Mutating a minibinder against MinC

This site on the probable septum site-determining protein MinC, from Fusobacteriota, poses a mixed chemical problem. A binder must satisfy the backbone hydrogen bonds of a strand edge, cover aliphatic and aromatic side chains, and accommodate nearby charges of both signs. All structures and binding outcomes here are computed, and none is measured.

Target sequence: MLKGVKEGISIEINNYNEDIKELKDKLKNKDFLGEDVDFILRRKDKKYFREIYDLVNEYGYDAYILKDEEEKEEVEEEKTLIVKKTVRSGTRIEFDGNIVIVGDVNPGSEIFADGDVYIYGRARGIIHAGRKGDITRRILALGMEVNQIRIGNIYAKGDGGLKKGVSETAYVEDGRIVLQEYKWI

Starting binder, 63 residues: MDEPARQLLEFFFEPFLERYGVKVPKEDLEELVELIEEDKVDEVNKFLKERGAGIRVYMETEN

The binder's first helix lies against target V100, V102, Y118 and Y120, while its strand pairs with the target backbone from E78 to K84. Each trial mutates the best binder so far, called the parent sequence, and is compared with it.

Trial 1. For L to F at position 8 and I to M at position 55, the call is that predicted binding is up. In the first helix, L8 meets target Y120 and L142, whereas F8 reaches Y118, I119, Y120, L140 and W184 in a shifted pose. On the strand, M55 keeps target T80 but loses E78. The phenyl ring plausibly fills the aromatic patch better, although neither mutation is tested alone. Both enter the parent sequence.

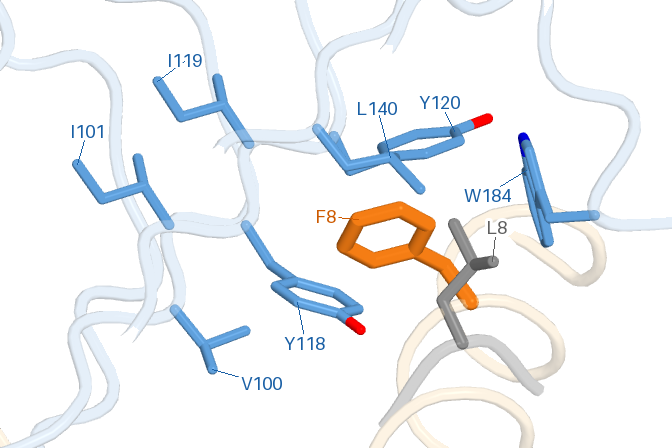
L to F at position 8 near target Y118, Y120, L140 and W184, with the old side chain gray, the new one orange and target residues blue. The close-ups each come from a single predicted structure, whose polar contacts are dashed; some don't hold up in repeat predictions, and the text doesn't count them.

Trial 2. With F to I at position 8, I to E at position 36 and Y to E at position 58, predicted binding deteriorates sharply. No reliable pose emerges, so the new contacts are unknown. The mutations remove the ring at position 8 and put carboxylates where the binder covered target I82, L81 and F95, a likely poor match. The parent sequence stands.

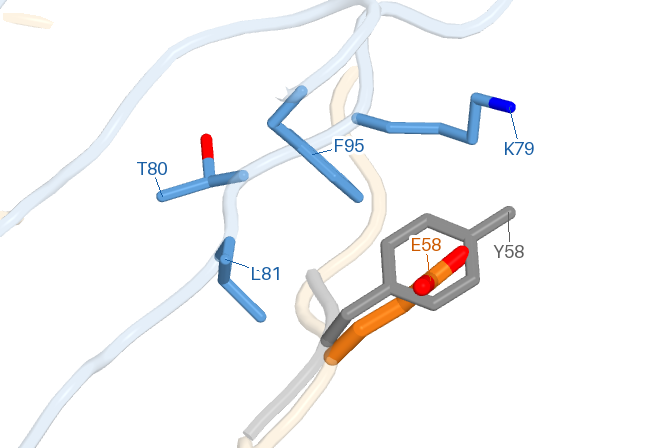
Y to E at position 58, with target K79, T80, L81 and F95.

Trial 3. The takeaway for L to F at position 9, F to I at position 12 and G to L at position 21 is that modelled binding falls steeply. Binder F9 only grazes target V102, which L9 covers. I12 keeps target V100 and Y118 but loses T80 and N98, suggesting insufficient reach, and loop residue L21 merely brushes target Y64. None is retained.

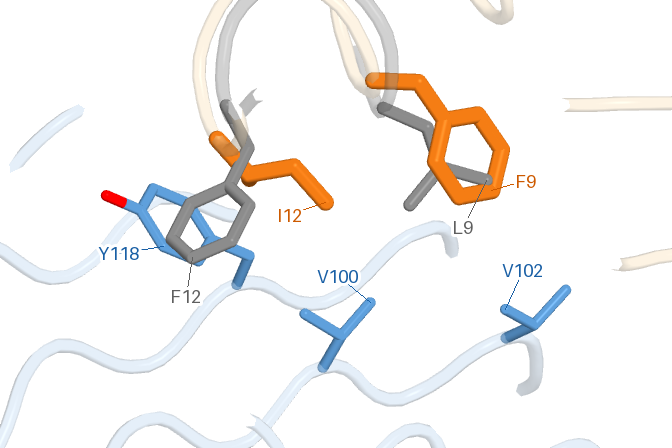
F to I at position 12 and L to F at position 9, with target V100, V102 and Y118.

Trial 4. After D to K at position 2, G to N at position 54 and M to F at position 59, predicted affinity is much lower. Binder K2 loses a faint contact with target Y120, while N54 adds hydrogen bonds to the target backbone at V75 and E76, and F59 meets target I82. The pose shifts, however, and binder F8 leaves target Y118 and I119, which may outweigh those gains. The parent sequence is unchanged.

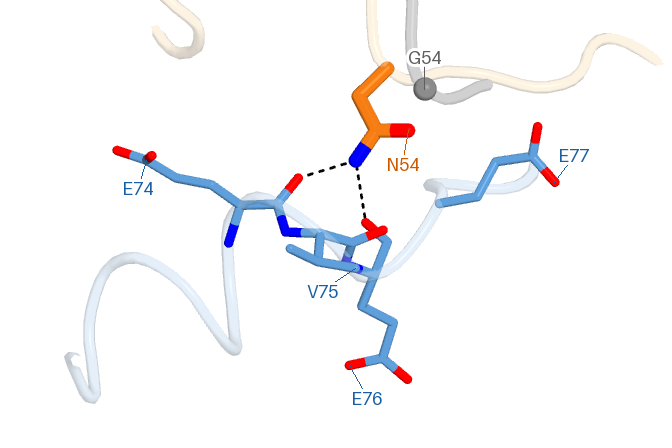
G to N at position 54, with target E74, V75, E76 and E77.

Trial 5. Following L to Q at position 9 and Y to F at position 20, the modelled complex is far less stable. Polar Q9 gives up target V102, and F20, in a binder loop, settles against target E78. The binder moves and its F8 loses target Y118, consistent with L9 helping to seat the helix. Both mutations are dropped.

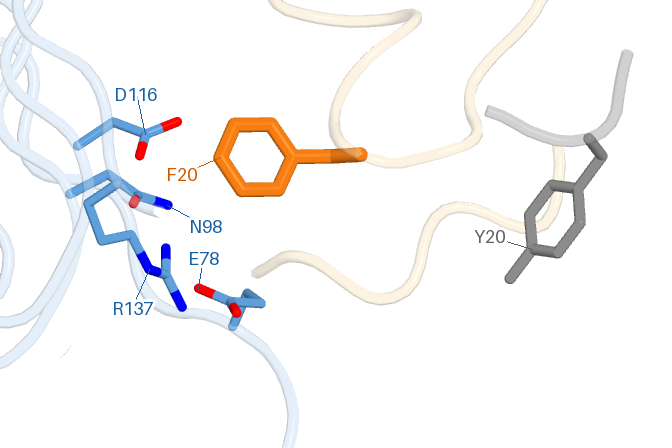
Y to F at position 20, with target E78, N98, D116 and R137.

Trial 6. For F to Y at position 11, M to Y at position 55 and R to Q at position 56, predicted binding is far down. Binder Y11 forms hydrogen bonds with target D54 and Y182 but leaves W184. Y55 gains a hydrogen bond to target T80, and Q56 preserves strand pairing while losing target E77. Binder E60 also loses its salt bridge to target K85. The contacts do not clearly explain so large a decline, and nothing is kept.

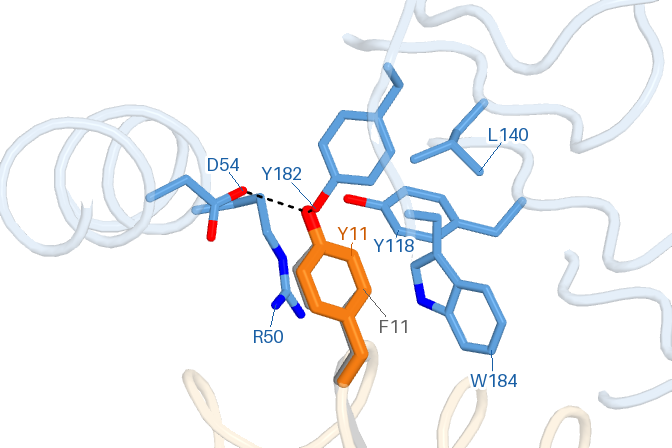
F to Y at position 11, with target R50, D54, Y182 and W184.

Trial 7. With F to L at position 8, L to Y at position 9 and Y to E at position 58, computed binding deteriorates greatly. In a shifted pose, binder L8 only skims target V100, V102 and Y120, and Y9 finds no lasting partner. E58 retains its backbone bonds and target F95 but loses K79 and L81. Reduced nonpolar coverage is a likely cause. The parent sequence remains.

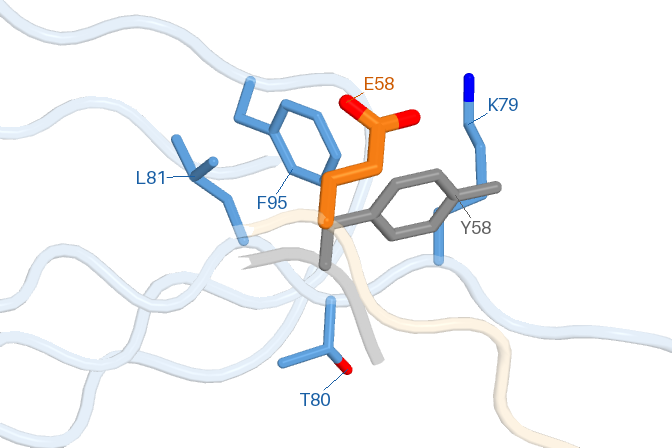
Y to E at position 58, beside target K79, L81 and F95.

Trial 8. The takeaway for R to I at position 19, E to D at position 37 and R to K at position 56 is that predicted binding holds about steady. Binder I19 gains target K67, and K56 loses target E77. D37 and K56 preserve their backbone hydrogen bonds to the target, which may explain the tolerance. These mutations are not carried forward.

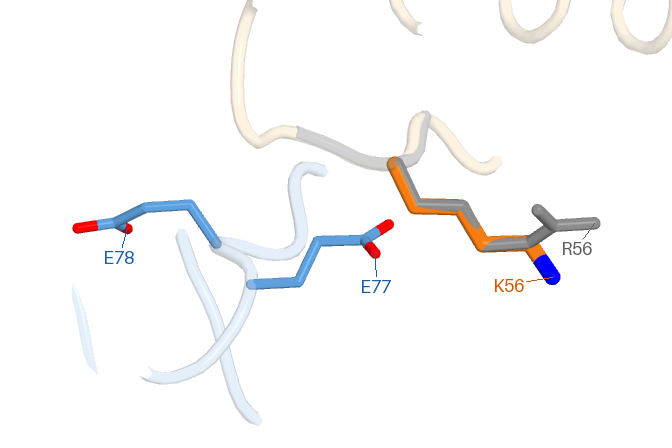
R to K at position 56, with target E77 and E78.

Trial 9. After A to S at position 5, F to M at position 12 and R to E at position 56, expected affinity is much lower. Binder S5 still meets target Y120, but M12 loses target T80 and N98 as the pose shifts. E56 places a negative charge beside target E77, where repulsion probably adds to the cost. All are discarded.

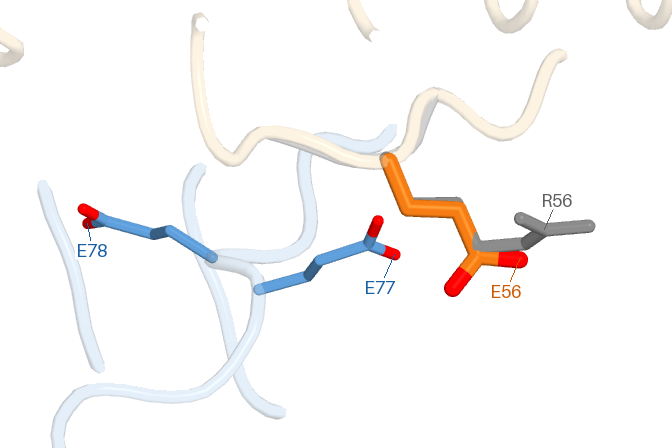
R to E at position 56, with target E77 and E78.

Trial 10. Following P to K at position 4 and F to Y at position 11, the predicted complex is far less stable. Binder K4 loses target Y120, while Y11 loses target Y118 and Y182 and scarcely reaches W184. The helix appears to slip from the aromatic patch, with F8 also losing contacts. The parent sequence stands.

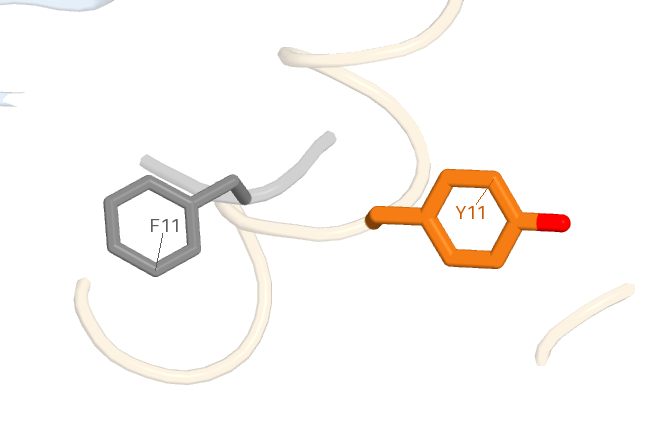
F to Y at position 11, with no target residue close enough to be drawn.

Trial 11. For P to M at position 4, F to H at position 11 and I to L at position 36, predicted binding is up. Binder M4 keeps target Y120 and extends to W184 and I185. H11 gives up target Y118 but stays against Y182 and W184, adding a hydrogen bond to Y182. L36 loses target I82 and keeps its backbone bond to K84. Better coverage of the target's C-terminal segment may explain the gain, though no mutation is isolated. All three join the parent sequence.

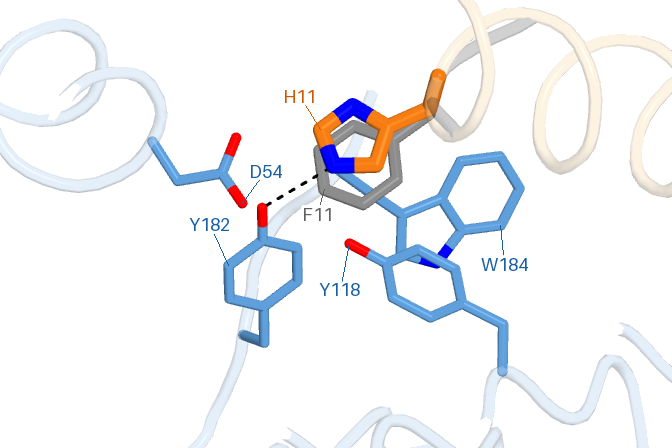
F to H at position 11, with target D54, Y118, Y182 and W184.

Trial 12. With A to V at position 5, F to M at position 8 and F to R at position 12, modelled binding deteriorates severely. Binder V5 loses target Y120, and M8 meets only target L142 and W184. R12 abandons target T80, N98, V100 and Y118 for Y120 and the C-terminal segment. The displaced pose suggests that the two phenyl rings hold the helix in register. None is adopted.

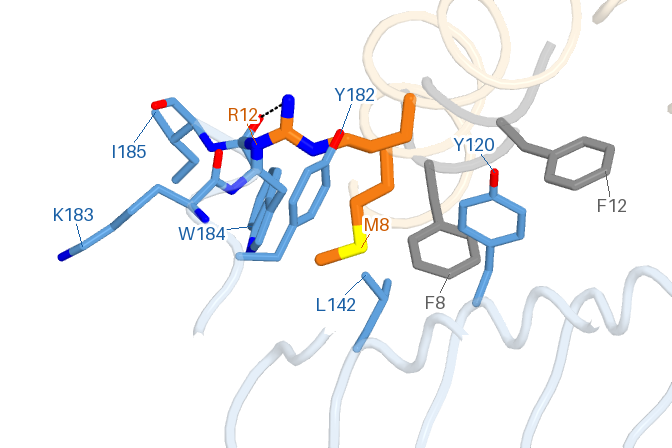
F to R at position 12 and F to M at position 8, with target Y120, L142, Y182 and W184.

Trial 13. The takeaway for D to A at position 2, P to K at position 15 and D to G at position 39 is that predicted binding drops sharply. Removing the binder's carboxylates costs a hydrogen bond to target Y120 and a salt bridge to target K84. K15 leaves target R50 and Y53, perhaps because lysine is a poor neighbor for arginine. The parent sequence is kept.

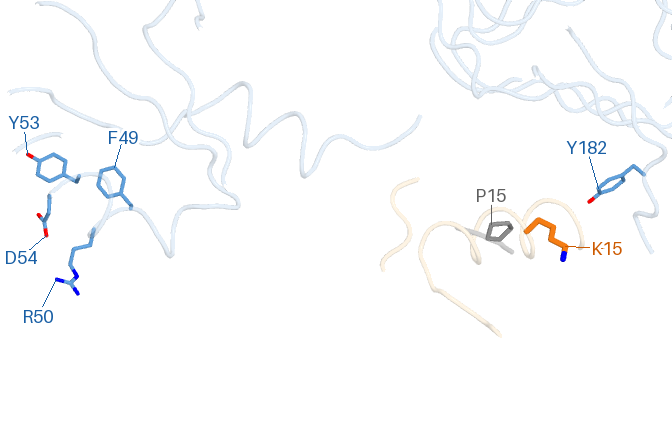
P to K at position 15, with target R50, Y53 and Y182.

Trial 14. After E to R at position 38 and E to D at position 60, predicted affinity is about the same. Either residue at position 38 only grazes target K84. Binder D60 trades target K85 for V83 and keeps its backbone pairing with I82, so the strand appears undisturbed. Neither mutation is retained.

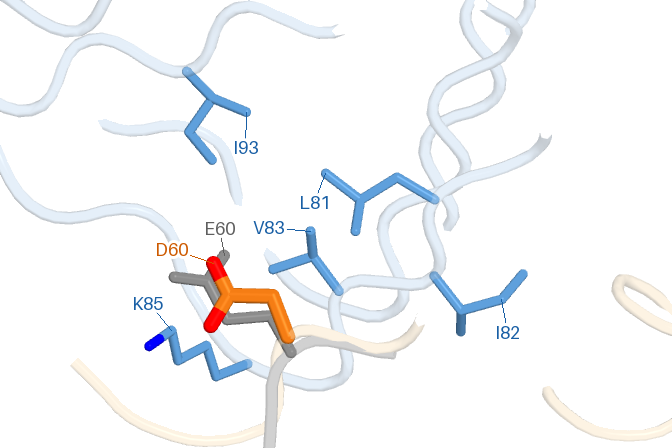
E to D at position 60, with target I82, V83 and K85.

Trial 15. Following F to K at position 16 and T to S at position 61, the modelled complex is less stable. Binder F16 rests against target E78, whereas K16 forms salt bridges with E78 and D116 but sits near the positive R137. S61 lies closer against target K84. Repulsion and the cost of desolvating lysine may offset the new ion pairs. The parent sequence stays.

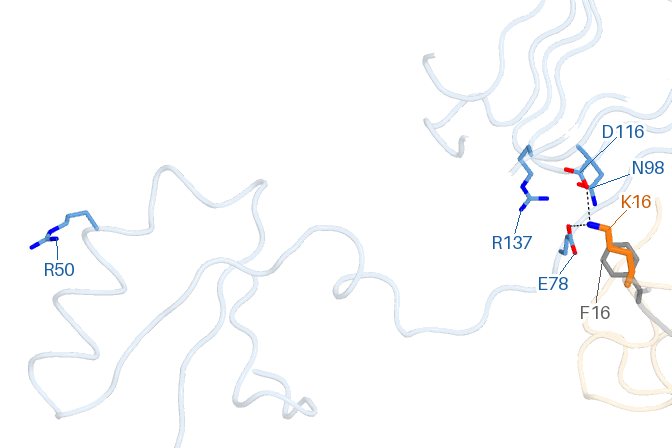
F to K at position 16, with target E78, D116 and R137.

The best design overall comes from trial 11 and carries M4, F8, H11, M55 and L36. Its predicted binding is far better than that of the starting binder, and its interface is modelled with confidence.

Final binder: MDEMARQFLEHFFEPFLERYGVKVPKEDLEELVELLEEDKVDEVNKFLKERGAGMRVYMETEN

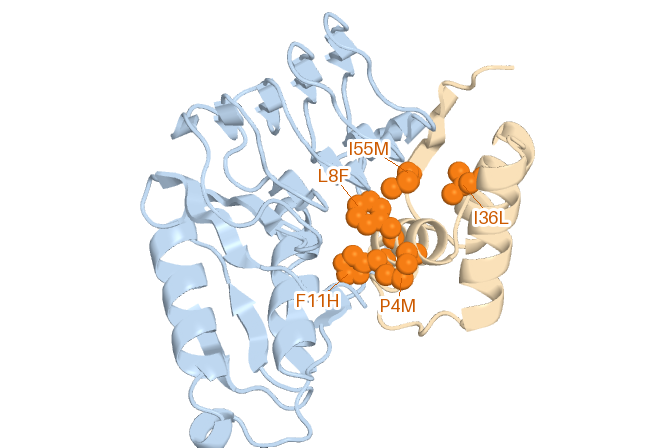
The final complex, with the target pale blue, the binder pale orange and side chains that differ from the start as orange spheres.

The predictions favor a nonpolar helix face beside a paired strand, although every trial combines mutations and individual preferences remain inferences. On the binder's helix, they favor phenylalanine at position 8 against target Y118, Y120, L140 and W184, phenylalanine at position 12 against target T80, V100 and Y118, and leucine at position 9 against target V102. Methionine at position 4 and histidine at position 11 suit the surface around target W184.

On the binder's strand, the predictions favor intact backbone pairing from target E78 to I82, tyrosine at position 58 over target L81 and F95, and a positive side chain at position 56 near target E77. Aspartates at binder positions 2 and 39 supply polar contacts to target Y120 and K84. The changes to avoid are loss of the rings at binder positions 8, 12 and 58, tyrosine at position 11, glutamate at position 56, and extra polar contacts that come at the expense of the helix's nonpolar fit.